# Reading the interface between a minibinder and a gamma-glutamylcyclotransferase family protein

The surface this helical minibinder covers combines aromatic side chains on strands and loops with a helix that displays leucines and isoleucine among charged residues. It belongs to the target, a gamma-glutamylcyclotransferase family protein from Hexapoda. Every structure and binding outcome here comes from computation rather than experiment.

Target sequence: MYVFVYGTLKRGCPNHYVIENKDNGAAEYVSDGKTKDLFPLIVTTKYEVPFLLDKRGHGKNVSGEIYKIDDKMLQFLDKFEHNPDVYIREEAEIEIIPPTNGHPKTVTAWIFVFHSFRDDLLDEEYFENYICNNYDVLRSISGKVSPEERKQLLDTLRKEIGS

Starting binder: QTAPEVYRQVLSEADPLERAEVIFVVRLFLGAEFEMELAEGEVEEDEDEEFLRELAEVLRELLEEVRRRLRQR

Predicted starting complex, target first:
Amino acid sequence: MYVFVYGTLKRGCPNHYVIENKDNGAAEYVSDGKTKDLFPLIVTTKYEVPFLLDKRGHGKNVSGEIYKIDDKMLQFLDKFEHNPDVYIREEAEIEIIPPTNGHPKTVTAWIFVFHSFRDDLLDEEYFENYICNNYDVLRSISGKVSPEERKQLLDTLRKEIGS
Amino acid sequence: QTAPEVYRQVLSEADPLERAEVIFVVRLFLGAEFEMELAEGEVEEDEDEEFLRELAEVLRELLEEVRRRLRQR
């Protein structure tokens, strides 16, 4: 089965390491992709969080990555995305980028969409592509964090919210 | 109240946008796997009690900070 990722799970993004961790299941990069339907991709809040809104027919054809996954990885991603409390997963047609001769140009893949939102989010700017390099100050924490690191990072977080 | 209980309460009190940002911040600073353990209540029993107590305080402070920032938009 396939999943399409458009946010922090992409290569070079802070959470990509969870897809690479074989303890979470099997995942194999297939190709870049683009949604065939329009979706609103917004990037908002202080931390530039990506939200793919559950409003097909609005926004842009969204760029991302296609992975072939097993059931174990799908169950992990459901937990990772807090399905159904925060994101829900839907099937979507994804165009394979770049196109190849003699092969299907689209695949049906799971996507995780933000379903419970106020309509004022639909007034935000729509993006085609989410770029993680806007996190330069916080990207040093990408990957698994040890107990000792967590203690130090908690102090950093407390100072940040206290400012 | 334990840190996982506080975390689940924080997430339940948050509206959907606040909840997503809280989760994102916890993952960014403490790691995605640790955040998932908190959400499931699976934090190790012998984890540092002082750390967990401090974490519970920070989680409530984080929700209030997220709310403040979103209201100023």
């Amino acid at each position: 089965m396939y999943v399409f990722v458009y946010g922090t799970l992409k290569r070079g993004c802070p959470n990509h390491y969870v897809i690479e961790n074989k303890d979470n299941g099997a995942a194999e990069y297939v190709s870049d992709g683009k949604t065939k339907d329009l979706f609103p991709l917004i990037v908002t809040t202080k931390y530039e969080v990506p939200f793919l809104l559950d409003k097909r027919g609005h926004g842009k054809n969204v760029s991302g990555e296609i992975y072939k996954i097993d059931d174990k990885m799908l169950q992990f991603l459901d937990k990772f995305e807090h399905n159904p409390d925060v994101y829900i997963r839907e099937e979507a047609e994804i165009e394979i980028i770049p196109p190849t001769n003699g092969h299907p140009k689209t695949v049906t893949a799971w996507i995780f969409v933000f379903h419970s939102f106020r309509d004022d989010l639909l007034d935000e700017e729509y993006f085609e592509n989410y770029i993680c390099n806007n996190y330069d100050v916080l990207r040093s924490i990408s990957g698994k964090v040890s107990p000792e690191e967590r203690k130090q990072l908690l102090d950093t977080l407390r100072k940040e919210i206290g400012s | 109240q334990t840190a996982p209980e506080v975390y689940r309460q924080v997430l339940s009190e948050a509206d959907p946008l606040e909840r997503a940002e809280v989760i994102f911040v916890v993952r960014l600073f403490l790691g995605a796997e640790f955040e998932m353990e908190l959400a499931e209540g699976e934090v190790e029993e012998d984890e540092d009690e002082e750390f967990l107590r401090e974490l519970a305080e920070v989680l409530r402070e984080l929700l209030e900070e997220v709310r403040r920032r979103l209201r100023q938009r």

Each candidate changes the binder and is compared with the reference, the best design so far.

## Candidate 1: V to I at position 25, R to W at position 69

Binder V25 rests against target Y47, while binder R69 sits near the like-charged target K46. If I introduce both changes, does binding go down?

Result: No, predicted binding holds about steady, and the reference stays. I25 keeps valine's contact, and W69 lies against target K46 and Y47. Removing the apparent repulsion brings no clear gain in this pair.

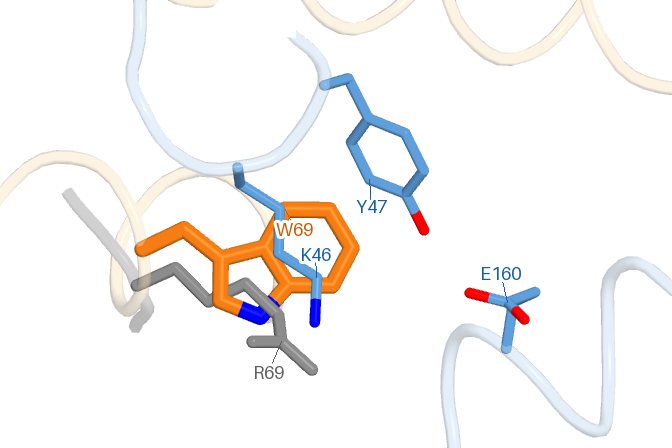
R to W at position 69, with the old side chain gray, the new one orange, and target K46, Y47 and E160 blue. Only one of the repeated predictions is pictured each time, with dashes for its possible hydrogen bonds; a bond that most other predictions lack is treated as absent in the text.

## Candidate 2: E to Y at position 21, F to E at position 34

Binder E21 hydrogen-bonds to target T45, and binder F34 leans on target R150. Does this candidate become less sticky?

Result: No, it is predicted to be about equally sticky and is not kept. Y21 bonds to the target T45 backbone, and E34 forms a salt bridge with target R150, perhaps compensating for the interactions they replace.

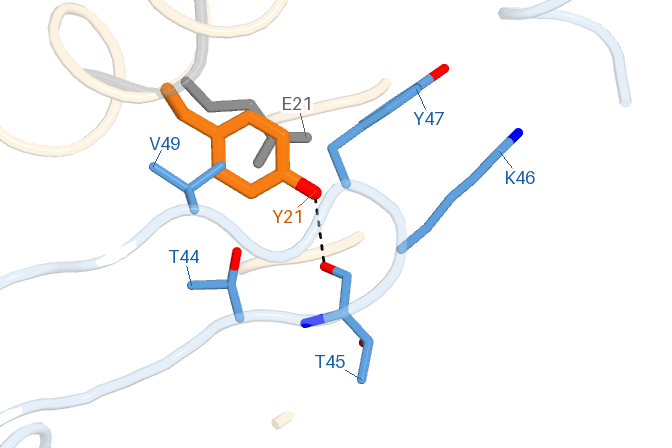
E to Y at position 21, near target T44, T45, Y47 and V49.

## Candidate 3: E to T at position 61, E to R at position 65

Binder E61 only grazes target R158 and I161, while binder E65 rests on that isoleucine. Do these changes tighten or loosen the modelled complex?

Result: Neither; it is essentially unchanged, so the reference stands. Both new residues touch target I161, and binder R65 bonds to its backbone, apparently adding little.

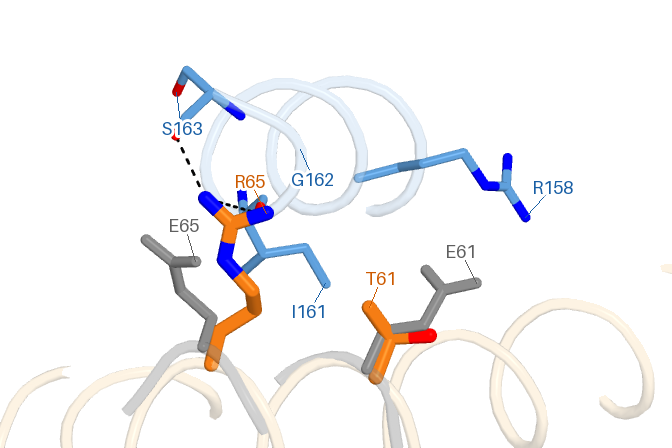
E to T at position 61 and E to R at position 65, near target R158 and I161.

## Candidate 4: F to L at position 29, R to H at position 73

Binder F29 lies against target T156 and L157. Binder R73 bonds to target T44 and pairs with target E124. If I swap both, does binding go down?

Result: Yes, predicted binding drops. L29 touches target L138 and L157, while H73 makes only a hydrogen bond to target E124. Losing either the phenyl ring or the salt bridge could be responsible.

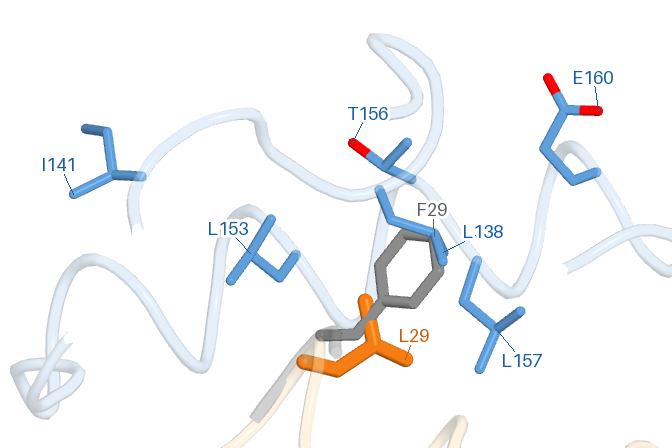
F to L at position 29, near target L138, T156 and L157.

## Candidate 5: E to T at position 21, R to L at position 27

Binder E21 hydrogen-bonds to target T45, and binder R27 to the target F80 backbone. With these replacements, is the binder less sticky?

Result: Yes, it is predicted to be far less sticky. No reliable bound arrangement emerges, so there are no contacts to explain why, although leucine's side chain cannot supply arginine's hydrogen bond.

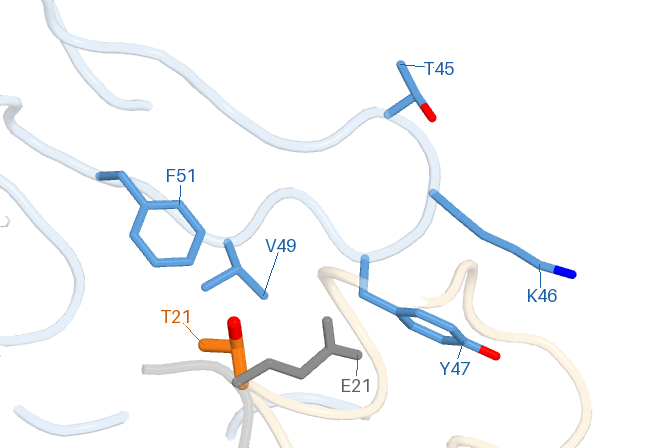
E to T at position 21, with target T45, Y47 and V49.

## Candidate 6: E to L at position 33, F to Q at position 34

Binder E33 hydrogen-bonds to target N21, and binder F34 lies along target R150. Does this pair tighten or loosen the complex?

Result: It greatly loosens the modelled complex, leaving the binder's placement uncertain. Since position 34 accepts polar glutamate in candidate 2, suspicion falls tentatively on losing E33.

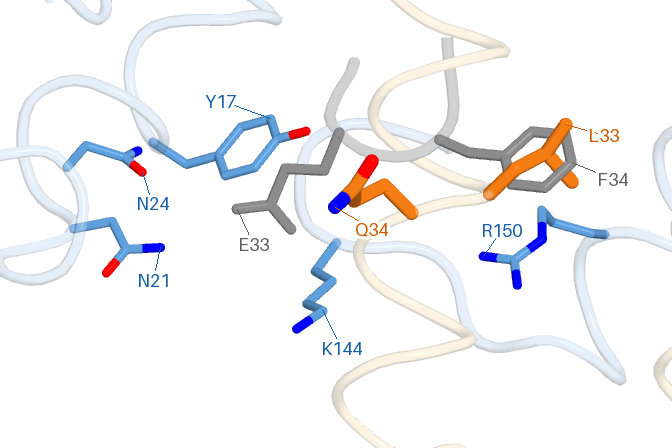
E to L at position 33 and F to Q at position 34, overlaid on the reference pose near target Y17, N21 and R150.

## Candidate 7: L to S at position 17, F to L at position 29

Binder L17 touches target F51, and binder F29 meets target T156 and L157. If I shrink both, does binding go down?

Result: Yes, predicted binding falls sharply. S17 touches target F114, L29 meets target L153 and L157, and binder E21 loses target T45. The drop exceeds that of candidate 4, which shares L29, suggesting that little serine serves position 17 poorly.

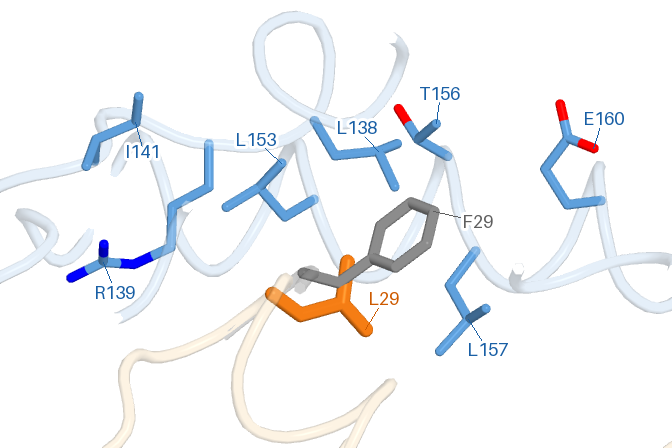
F to L at position 29, near target L153, T156 and L157.

## Candidate 8: L to M at position 28, E to D at position 47

Binder L28 contacts target L138, while binder E47, in a loop, forms a salt bridge with target R150. Does the altered binder become less sticky?

Result: No, its predicted stickiness is similar, and the reference remains. M28 adds contact with target Y47, while the shorter D47 finds no lasting partner. The bridge may be dispensable, or the extra packing may offset its loss.

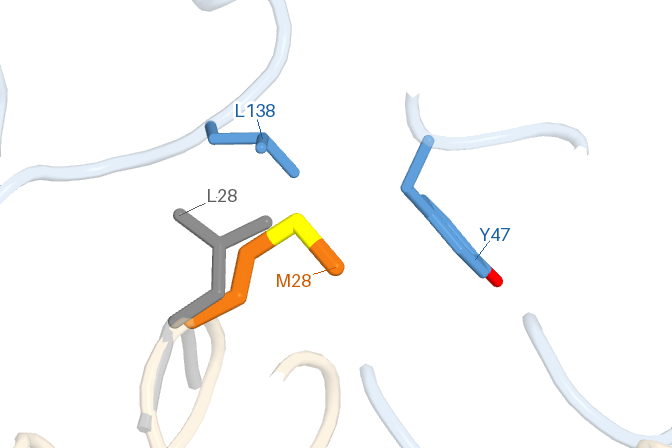
L to M at position 28, with target Y47 and L138.

## Candidate 9: A to I at position 20, R to K at position 73

Binder A20 sits against target F51, and binder R73 engages target T44 and E124. Will the complex tighten or loosen?

Result: The modelled complex loosens. The bulkier I20 meets target V86, Y87 and F114 instead, and K73 merely brushes target T44. Altered packing or lost polar contacts could each contribute.

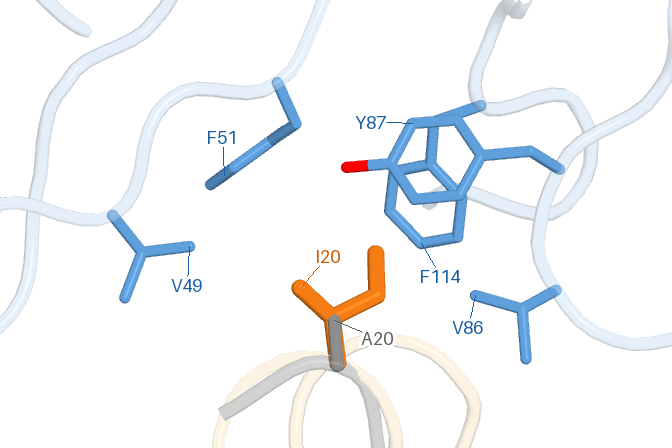
A to I at position 20, near target F51, V86, Y87 and F114.

## Candidate 10: E to K at position 21, F to A at position 29

Binder E21 bonds to target T45, and binder F29 covers target T156 and L157. If I reverse the charge and remove the ring, does binding go down?

Result: Yes, it is predicted to drop. K21 touches target T45 without the hydrogen bond, and A29 scarcely reaches the target. Lost hydrophobic packing is a plausible cause, though not an isolated one.

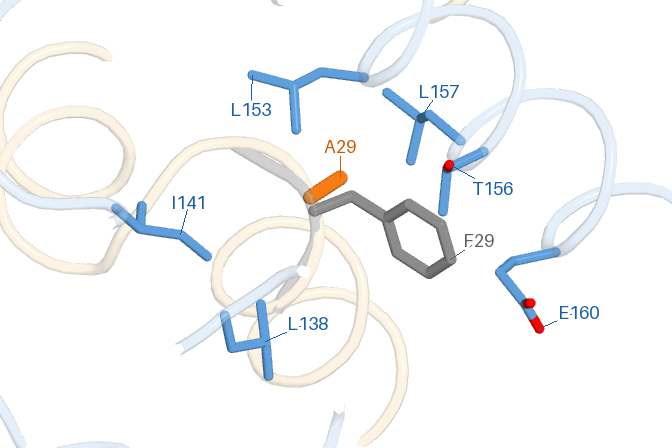
F to A at position 29, near target L138, L153 and L157.

## Candidate 11: L to E at position 17, L to F at position 55

Binder L17 rests on target F51, and binder L55 on target L154. Does replacing these leucines make the binder less sticky?

Result: No, it is predicted to be stickier and becomes the reference. E17 lies against target F114 and F117 and forms a salt bridge with target R118, while F55 stays on target L154. Charge pairing, a broader hydrophobic face or both may help.

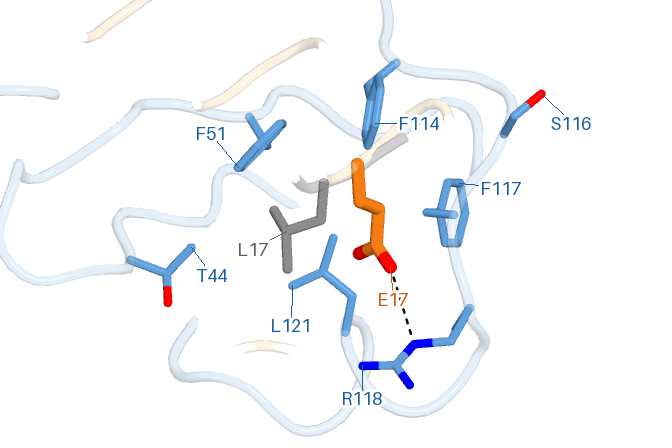
L to E at position 17, near target F51, F114, F117 and R118.

## Candidate 12: P to N at position 16, F to H at position 29

Binder P16 touches target F114 and S116, and binder F29 now contacts target Y47, T156, L157 and E160. Do these changes tighten or loosen the complex?

Result: They loosen the modelled complex greatly. N16 adds a bond to the target V86 backbone, but H29 loses target Y47 and T156. A smaller, polar ring may fit poorly, and proline's rigidity may also be missed.

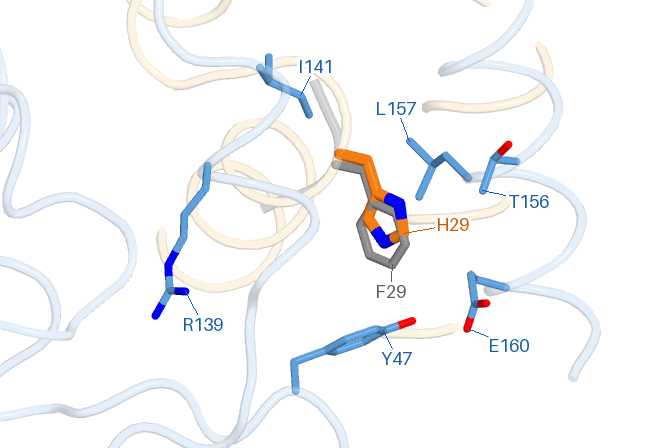
F to H at position 29, near target Y47, T156, L157 and E160.

## Candidate 13: E to D at position 21, F to Y at position 55

Binder E21 bonds to target T45, and binder F55 presses on target L154. If I make both changes, does binding go down?

Result: Yes, predicted binding drops steeply. Both residues keep their neighbours, but D21 loses the hydrogen bond. Aspartate may be too short, or tyrosine's hydroxyl may be unwelcome beside leucine.

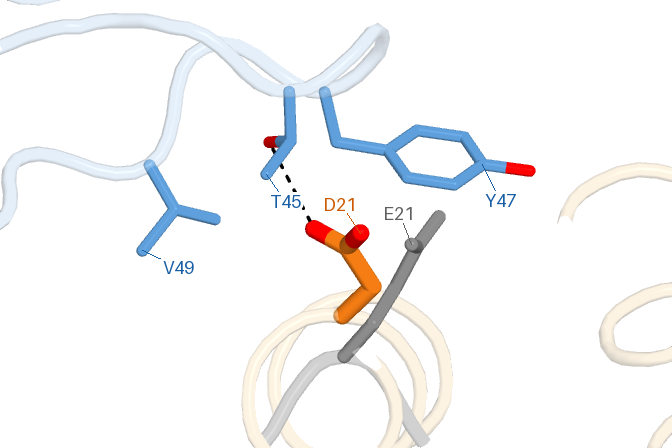
E to D at position 21, with target T45, Y47 and V49.

## Candidate 14: A to F at position 32, E to I at position 65

Binder A32 lightly skims target N15, Y17, V18 and F80. Binder E65 pairs with target K46 and touches target I161. Is this candidate less sticky?

Result: Yes, it is less sticky in the prediction. F32 nestles among target Y17, V18, F76 and F80, while I65 loses the salt bridge and binder E21 its hydrogen bond. The added packing may not repay those losses.

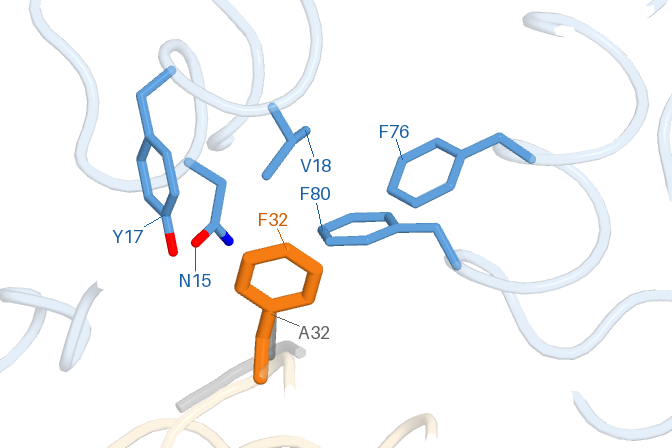
A to F at position 32, near target Y17, V18, F76 and F80.

## Candidate 15: R to K at position 27, L to S at position 70

Binder R27 bonds to the target F80 backbone, and binder L70 uses its own backbone to bond with target R118. Does this pair tighten or loosen the complex?

Result: It tightens the modelled complex, and both changes enter the reference. K27 preserves arginine's contacts, while S70 adds a side-chain hydrogen bond to target R118, which loses its salt bridge to binder E17. The new bond may help, but lysine could contribute too.

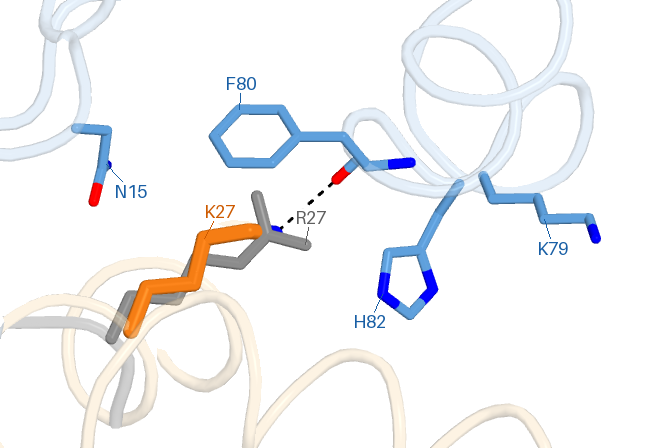
R to K at position 27, near target K79, F80 and H82.

## Candidate 16: F to A at position 24, S to A at position 70

Binder F24 sits among target T8, Y47, V49 and P50, and binder S70 bonds to target R118. If I introduce both alanines, does binding go down?

Result: No, predicted binding holds roughly steady, and the reference is retained. A24 touches only target V49, and A70 keeps only the backbone bond. The contacts do not readily explain this tolerance.

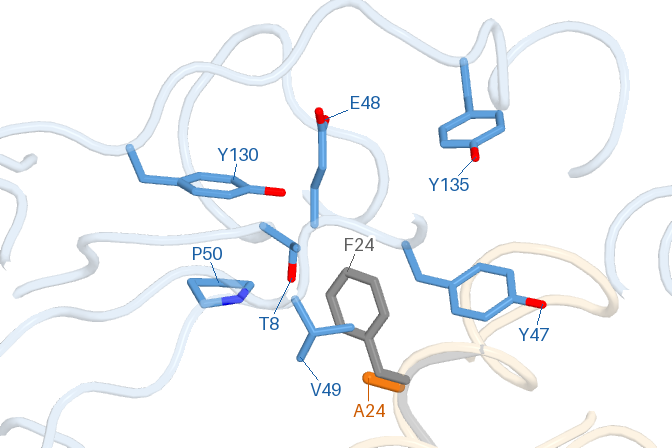
F to A at position 24, near target T8, Y47, V49 and P50.

## The final design and what the predictions favor

Candidate 15 is the best overall, with far better predicted binding than the start. It carries L to E at position 17, R to K at position 27, L to F at position 55 and L to S at position 70.

Final binder: QTAPEVYRQVLSEADPEERAEVIFVVKLFLGAEFEMELAEGEVEEDEDEEFLREFAEVLRELLEEVRRRSRQR

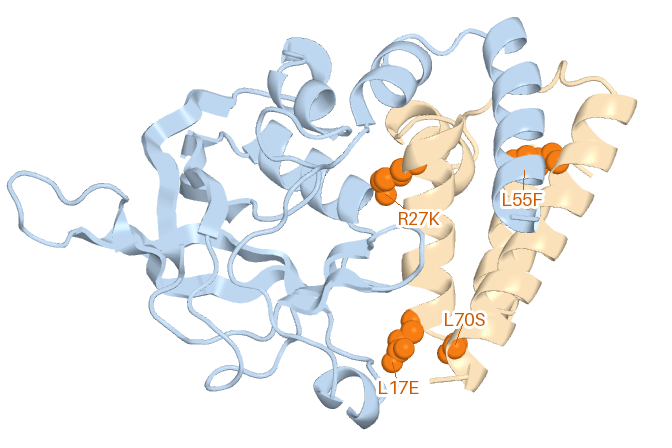
The final complex, with the target pale blue, the binder pale orange and side chains that differ from the start as orange spheres.

Because the changes come in pairs, preferences at single positions are inferences. The predictions favor hydrophobic cover for target L154, L157 and I161, supplied by binder F29, F51, F55, V58 and L62. Phenylalanine at position 29 has the most consistent support, since every candidate replacing it fares worse.

Around that patch, they favor binder E17 and S70 beside target R118, a lysine at position 27 that reaches the target F80 backbone, and binder E33 facing target N21. Position 21 appears to suit glutamate or tyrosine, both able to bond with target T45. Binder positions 24, 25, 28, 47, 61 and 69 tolerate the replacements tried.

The predictions argue against smaller or polar residues at position 29. More tentatively, they discourage serine at 17, threonine, aspartate or lysine at 21, leucine at 27 or 33, tyrosine at 55, and bulky side chains in place of the alanines at 20 and 32.